# Shaping a minibinder against the helical surface of FliJ

The binder covers a mostly helical surface of the flagellar protein FliJ from Bacillota. A tryptophan and a methionine lie toward one end of this strip, a serine and small alanines in the middle, and a leucine near arginines at the other end.

Target sequence: MKRFRFRLQRLLEIRQQETKVALNHFAQARQATRAAQQRLEIAAARRAASAEELLARRQRRMTVQEWRWAAEMHESLVAAEWLAAERLAAAQQEEERRRRELTEAERREKVLERLRERRFAEFQQMMAAAEQAAIDEMAQTMYREGGGRR

Starting minibinder, 69 residues: MSVAEKVRELAREVAEGEYEDEEDAYEKFEELFAEIREHYRRTGDEDAYDQFLDAQLELMKQVDRRFRQ

A model of the two together, with the target as the first chain:
């Protein structure tokens, strides 16, 4: 009894492994994007709170040194917000790159999967034709042995 | 020692009264701020900068507590 063998099975397995690797890379990049989004939200909230504090301090008499500390803190938070935004943009670019890599890996795998499906369908047609030929030969044999004299 | 750890140490020193002059504490912080900016320029170490910010906030609390009452 013949069994179906796909001549490119090893290459298909390599493509499947490549797809799984690309999926893992994409998942990691997506997680990094989410983390960067959270960092930006926190940085924006800290900057906003600092701005409110500076406004409240303006309504009070303050020493020059009090203003220096508060201004330095606000400057640090503004810089942190810009950094978080830059990190988010970079993470989004990396996520998109990994998405494209995953799509390409999936396409390469799908080409071989479709070929395997075609080869298997051809194999099934061959096996059905062989079975029908065997049935026809059996019927002719029975006809010659018992029915052809009639 | 990380820059953030140095800033936290400065905050403890302020809380313990080691700086009678607020200006001296500020000058020390300025040195540490310069250090973290240089570290970031050289390495791009965003986590170190985040840790520095947390320490800076703590330092400001101790400075306010020590010198504003």
């Amino acid at each position: 009894m013949k069994r179906f063998r796909f001549r490119l099975q090893r290459l298909l397995e390599i493509r499947q492994q490549e797809t799984k690797v690309a999926l893992n890379h994409f998942a990691q990049a997506r997680q990094a994007t989410r983390a960067a989004q959270q960092r930006l939200e926190i940085a924006a909230a800290r900057r906003a709170a600092s701005a409110e504090e500076l406004l409240a301090r303006r309504q009070r008499r303050m020493t020059v040194q009090e203003w220096r500390w508060a201004a330095e803190m606000h400057e640090s938070l503004v810089a942190a917000e810009w950094l978080a935004a830059e990190r988010l943009a970079a993470a989004q670019q990396e996520e998109e790159r990994r998405r494209r890599e995953l799509t390409e890996a999936e396409r390469r795998e799908k080409v071989l999967e479709r070929l395997r499906e075609r080869r298997f369908a051809e194999f099934q047609q061959m096996m059905a034709a062989a079975e029908q030929a065997a049935i026809d030969e059996m019927a002719q044999t029975m006809y010659r042995e018992g029915g052809g004299r009639r | 020692m990380s820059v953030a750890e140095k800033v936290r140490e400065l905050a403890r020193e302020v809380a313990e009264g080691e700086y009678e002059d607020e200006e001296d504490a500020y000058e020390k912080f300025e040195e540490l701020f310069a250090e973290i900016r240089e570290h970031y320029r050289r390495t791009g170490d965003e986590d170190a900068y985040d840790q520095f910010l947390d320490a800076q906030l703590e330092l400001m609390k101790q400075v306010d507590r020590r010198f504003r009452q």

Every structure and outcome here is computed, and none comes from a binding measurement. The binder meets FliJ mainly through its second and third helices. Each round mutates the current lead, the best design so far, and is compared with it.

## The end around target Trp69

What does Y26V do in the binder's second helix? It is predicted to be strongly deleterious, and the starting design remains the current lead. Binder Tyr26 rests against target Arg68 and Trp69 and hydrogen-bonds to target Glu72, whereas the valine variant cannot be placed reliably on FliJ. Valine may be too short to reach these residues, and its branching near the backbone suits helices poorly.

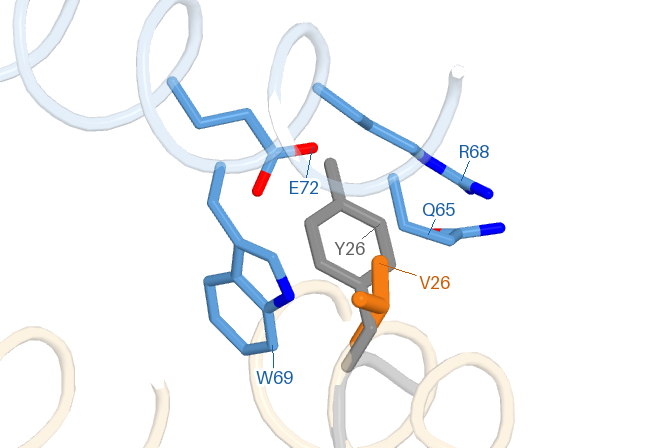
Y26V beside target Gln65, Arg68, Trp69 and Glu72, with the old side chain gray, the new one orange and target residues blue. Only one of the repeated predictions is pictured each time, with dashes for its possible hydrogen bonds; the text counts only contacts that most of the models share.

How does D64E fare in the third helix? It is predicted to be neutral and is not kept. Binder Asp64 forms a salt bridge with target Arg57, while the longer glutamate finds no lasting partner, which suggests that this bridge contributes little.

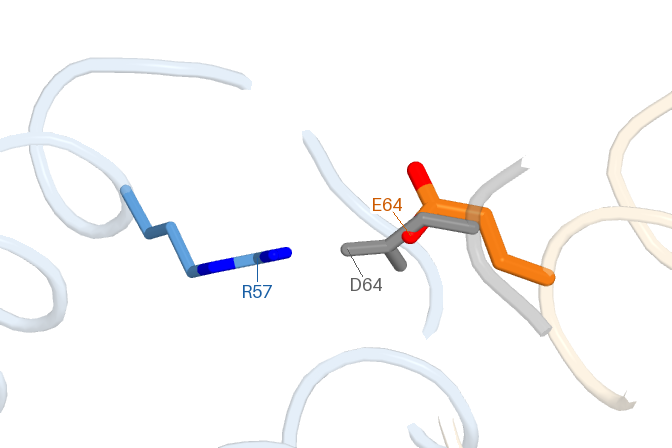
D64E with target Arg57.

What comes of adding a hydroxyl group with F29Y? The mutation is computed to be favorable and enters the current lead. Binder Tyr29 keeps the phenylalanine's contacts with target Trp69 and Glu72 and also reaches target Met73. Elsewhere, binder Tyr49 gains a hydrogen bond to the backbone of target Ser76 and binder Asp50 pairs with target Arg46, though binder Leu57 leaves target Met73. A longer side chain with a polar tip may suit this partly polar patch.

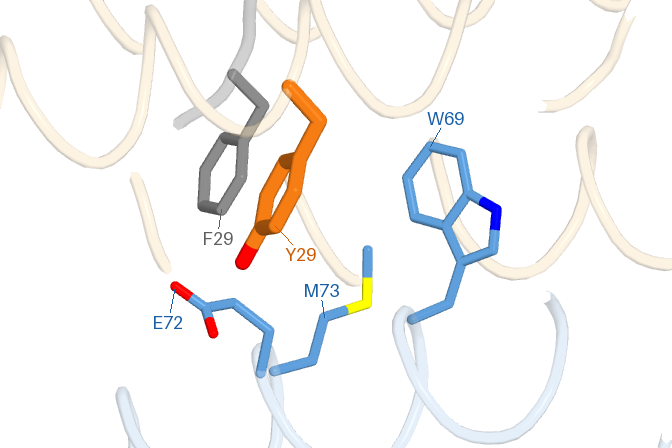
F29Y with target Trp69, Glu72 and Met73.

## From target Leu83 to the middle of the strip

What happens when E46L replaces an acid early in the third helix? It is predicted to boost binding and is carried forward. Binder Glu46 makes salt bridges with target Arg39 and Arg87. Leucine gives up the charge pairing but lies against both arginines and target Leu83. Arginine has a long hydrocarbon stem, and covering such nonpolar surface is probably worth more here than salt bridges that compete with water.

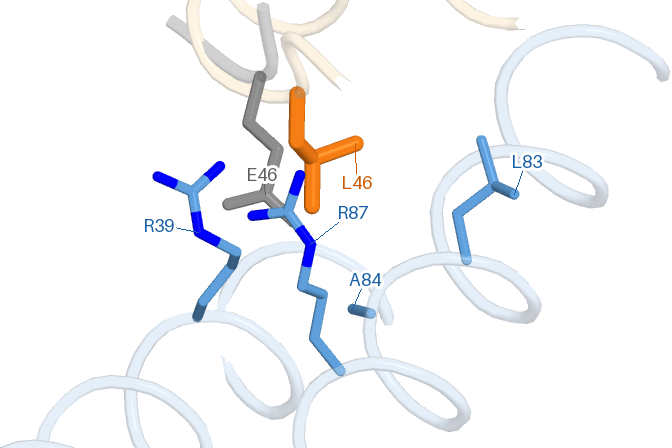
E46L with target Arg39, Leu83, Ala84 and Arg87.

How does the second helix respond to F33K+I36A+R37I+Y40A? The variant scores above the current lead and replaces it, with all four mutations retained. Binder Phe33 lies against target Glu72 and Ser76, whereas Lys33 forms salt bridges with target Glu72 and Glu75. Binder Ile37 meets target Ala79, where the arginine has no stable contact. Binder Ala40 touches target Leu83 as the tyrosine does, and binder position 36 stays off the interface. Charge matching and new nonpolar contact are both plausible causes, but no single mutation can be credited.

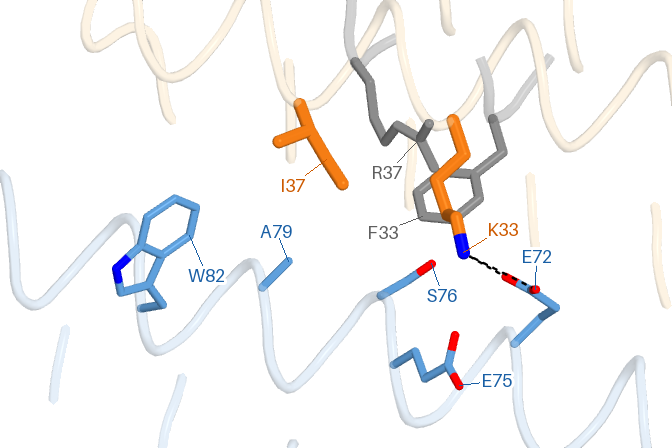
F33K and R37I with target Glu72, Glu75, Ser76, Ala79 and Trp82.

What follows from E30Y+R41Y+L46I+D47Q? The set is predicted to diminish binding and is dropped. Binder Tyr30 replaces an acid close to target Glu72 with a ring that lies against it, which looks helpful. However, binder Tyr41 keeps target Trp82 but loses Leu83, binder Ile46 loses target Arg87 and the backbone hydrogen bond to target Arg39, and binder Gln47 lacks the aspartate's salt bridge to that same Arg39. Together these losses may outweigh the relief of repulsion.

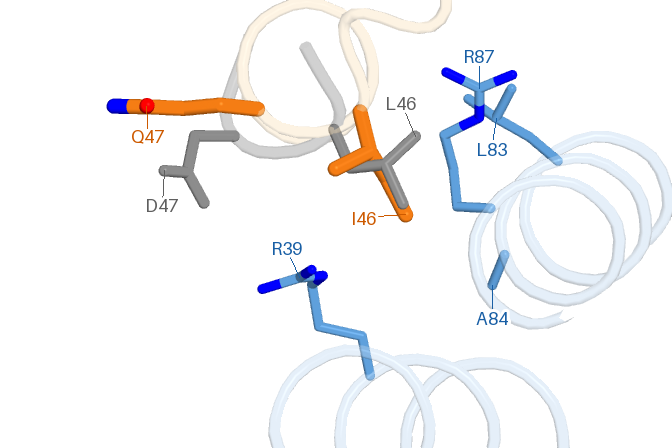
L46I and D47Q with target Arg39, Leu83, Ala84 and Arg87.

Where does Y29R leave the design? Its predicted effect is neutral, so tyrosine stays. Binder Arg29 still lies along target Trp69 and Glu72, and trades the hydrogen bond to target Ser76 for a salt bridge with Glu72. Meanwhile, binder Tyr26 loses its hydrogen bond to target Glu72, and binder Lys33 its bridge to target Glu75. Gains and losses appear to cancel.

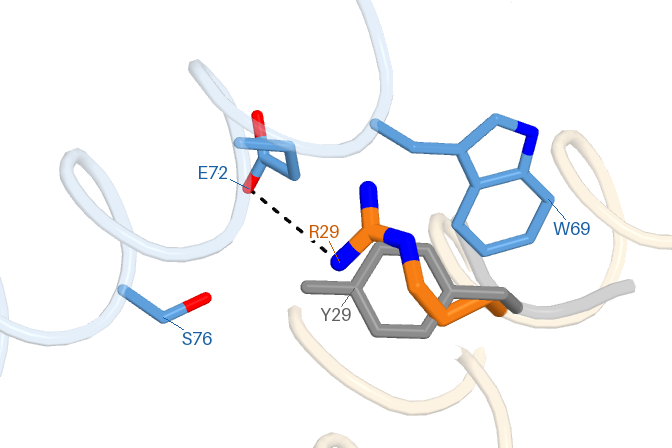
Y29R with target Trp69, Glu72 and Ser76.

What does L53E do in the middle of the interface? This variant is predicted to bind more weakly and is set aside. Binder Leu53 sits against target Ser76 and Leu77, while glutamate only grazes them and target Ala80. The hydrogen bond from binder Tyr29 to target Ser76 also disappears. A charge probably pays to shed water here without finding a partner in return.

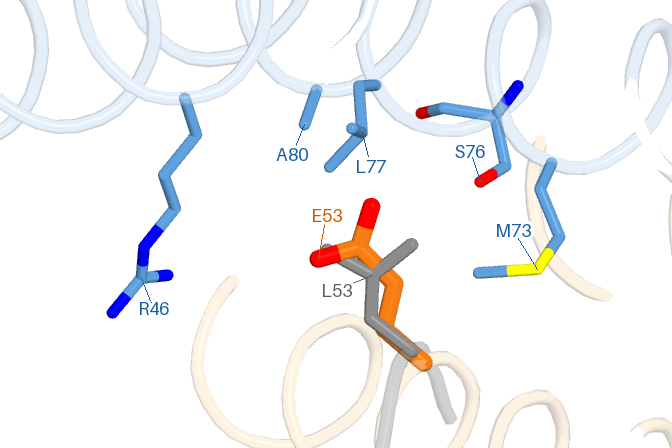
L53E with target Arg46, Met73, Ser76, Leu77 and Ala80.

## Both ends of the interface

How does E22I+G44E+L46E+D50Y compare with the current lead? It scores far below, and none of it is kept. No reliable bound arrangement emerges, so only the old contacts can be read. Binder Glu22 hydrogen-bonds to target Trp69, binder Gly44 sits in a loop skimming target Arg87, binder Leu46 covers the patch around target Leu83, and binder Asp50 pairs with target Arg39 and Arg46. L46E reverses an earlier gain, but its share of the loss is unknown.

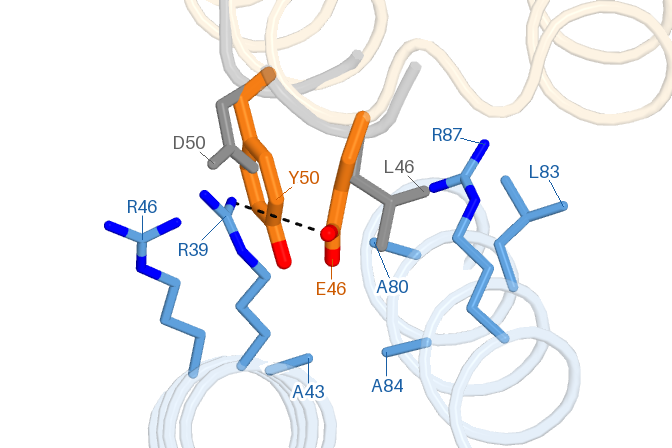
L46E and D50Y with target Arg39, Arg46, Leu83, Arg87 and their neighbors.

What is the effect of F52L+L57W+M60N+R68Q, toward the binder's C terminus? The combination is computed to be highly unfavorable and is discarded. In the current lead, binder Leu57 and Met60 cover target Met73, with Met60 also on target Trp69. The binder's loop residue Arg68 pairs with target Glu66, and binder Phe52 just brushes target Ser76. None of the replacements holds a contact, and the binder shifts on FliJ. Lost nonpolar packing may contribute, though the mutations cannot be separated.

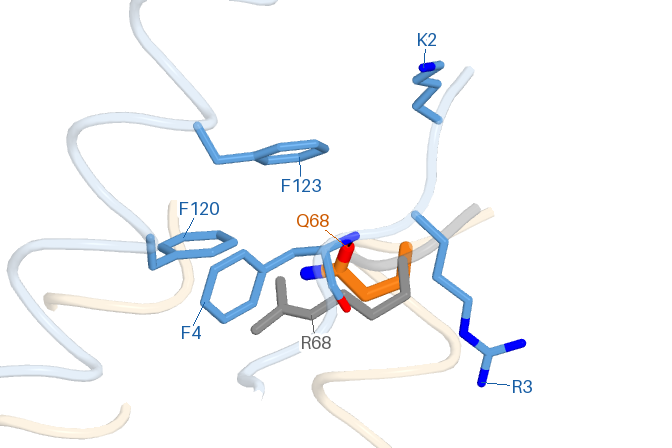
R68Q, with the old binder laid onto the new pose, and target Lys2, Arg3, Phe4, Phe120 and Phe123.

How does L59S turn out? It is predicted to be deleterious, and leucine is retained. Binder Leu59 leans on target Trp69, while serine makes no lasting contact, and binder Tyr29 also loses its hold on target Glu72 and Ser76. The broad tryptophan ring seems to need a sizable nonpolar neighbor here.

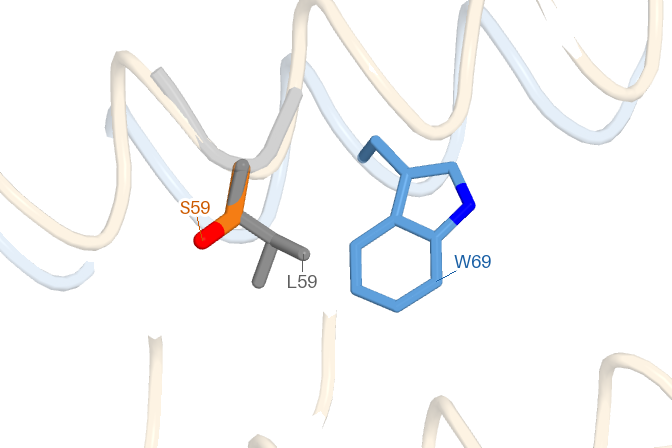
L59S with target Trp69.

## The patch around target Arg39, Arg46 and Ala80

What changes with D54L? The mutation scores about level with the current lead and is not adopted. Binder Asp54 pairs with target Arg46 in the starting design but has no stable contact in the current lead. Leucine makes none either, which probably explains the indifference.

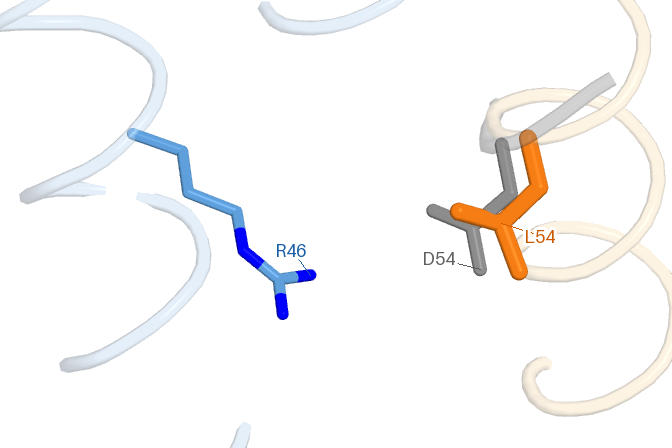
D54L with target Arg46.

What does L46A bring? Binding is predicted to diminish, so the current lead stands. Binder Leu46 spans target Arg39, Leu83, Ala84 and Arg87, whereas alanine scarcely reaches the two arginines. This suggests that leucine's value comes from filling the patch, beyond simply removing the original acid.

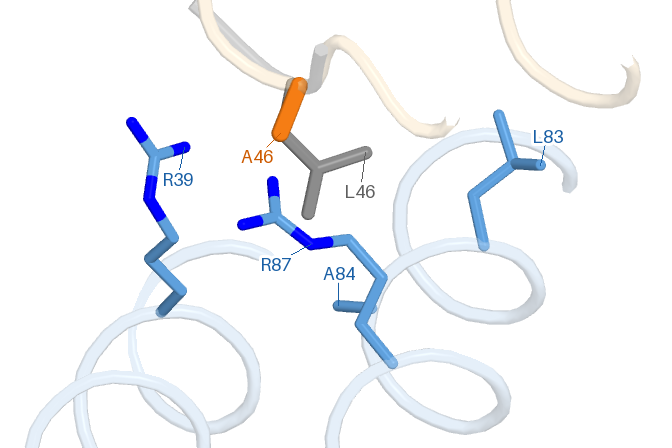
L46A with target Arg39, Leu83, Ala84 and Arg87.

And Y49E, one helical turn along? It is predicted to bind far more weakly and is rejected. Binder Tyr49 lies across target Ala80 and Leu83 and hydrogen-bonds to the backbone of target Ser76. Glutamate manages only a glancing contact with Leu83, and binder Ile37 and Ala40 lose their target contacts too. The ring likely fills the space above the small alanine in a way that a charged chain cannot.

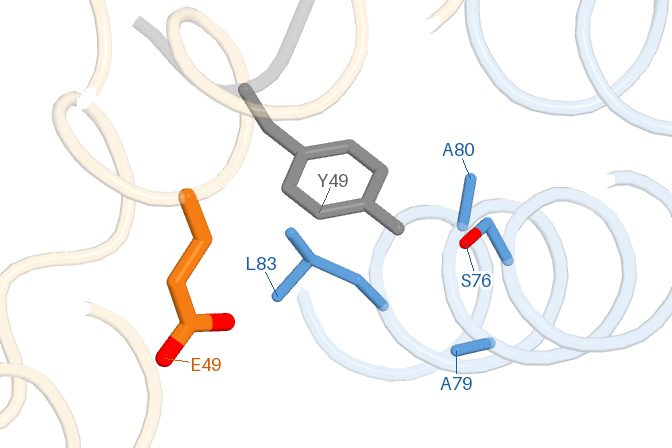
Y49E with target Ser76, Ala79, Ala80 and Leu83.

## Along the target helix from Gln65 to Arg87

How does the design take Y26Q? The change is computed to be neutral, and tyrosine remains. Binder Gln26 loses the tyrosine's contacts with target Glu72, but still lies against target Arg68 and Trp69 and hydrogen-bonds to the backbone of target Gln65. Binder Glu30 also gains a salt bridge with target Arg68. Set beside valine, this suggests that reach and helix compatibility matter more here than an aromatic ring.

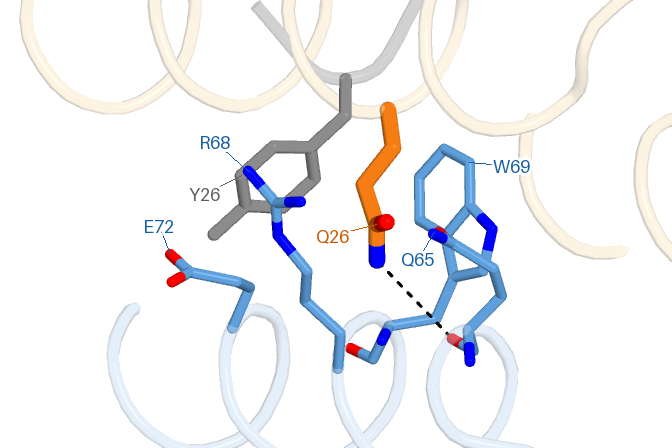
Y26Q with target Gln65, Arg68, Trp69 and Glu72.

What results from a positive charge introduced by L46K? The variant scores far below the current lead and is not taken forward. Binder Lys46 touches target Leu83 and Arg87 and even forms a salt bridge with target Glu86, but loses leucine's contacts with target Arg39 and Ala84. Binder Ile37 and Ala40 also come away from FliJ. Repulsion from the nearby arginines and poorer nonpolar packing may outweigh the new bridge.

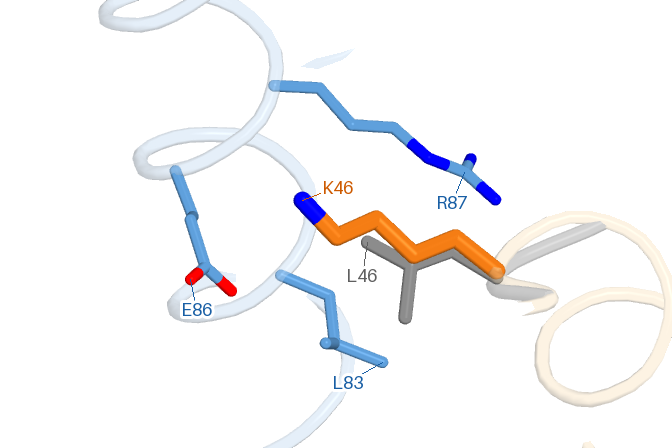
L46K, with the old binder laid onto the new pose, and target Leu83, Glu86 and Arg87.

What about the same exchange farther along, L57K? It is predicted to be neutral, and leucine stays. Binder Lys57 rests on target Met73 just as the leucine does, presumably using its hydrocarbon stem while its charged tip stays in water.

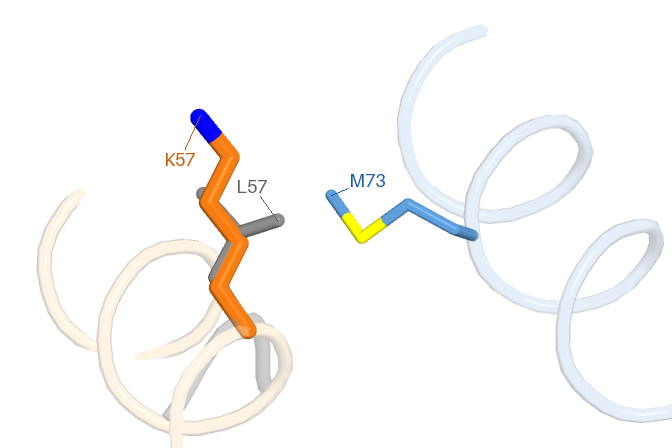
L57K with target Met73.

## The whole interface

The best design overall comes from the fifth round and carries F29Y+F33K+I36A+R37I+Y40A+E46L. It scores far above the start, and its interface is predicted with confidence.

Final sequence: MSVAEKVRELAREVAEGEYEDEEDAYEKYEELKAEAIEHARRTGDLDAYDQFLDAQLELMKQVDRRFRQ

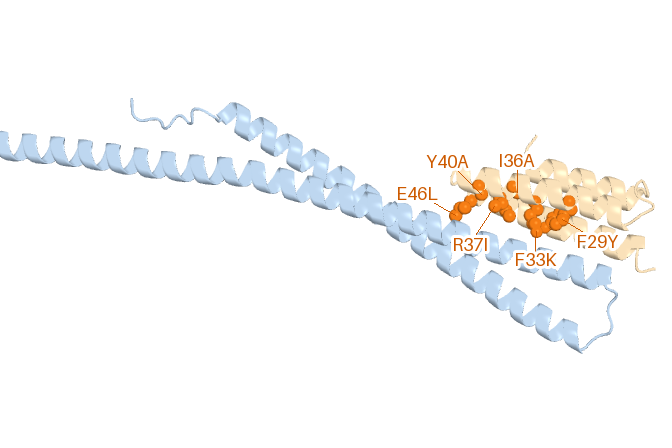
The whole final complex, with the target pale blue, the binder pale orange and side chains that differ from the start as orange spheres.

The predictions favor a nonpolar ridge on the binder's third helix: Leu46 among target Arg39, Leu83 and Arg87, Tyr49 over target Ala80, Leu53 against target Ser76 and Leu77, and Leu59 on target Trp69. Single mutations support each of these, while the case for binder Met60 rests on its contacts and a combined change.

On the second helix, they favor long side chains that can both pack and make polar contacts: tyrosine or glutamine at binder position 26, and tyrosine or arginine at 29. The favored design also sets binder Lys33 opposite target Glu72 and Glu75, and binder Asp47 and Asp50 by the target's arginines, although none of these is tested alone. Binder positions 54, 57 and 64 tolerate the single mutations tried.

The predictions argue against valine at binder position 26, small side chains at 46 or 59, either charge at 46, and acids at 49 or 53. Along the ridge, they favor keeping nonpolar packing even where a salt bridge is on offer.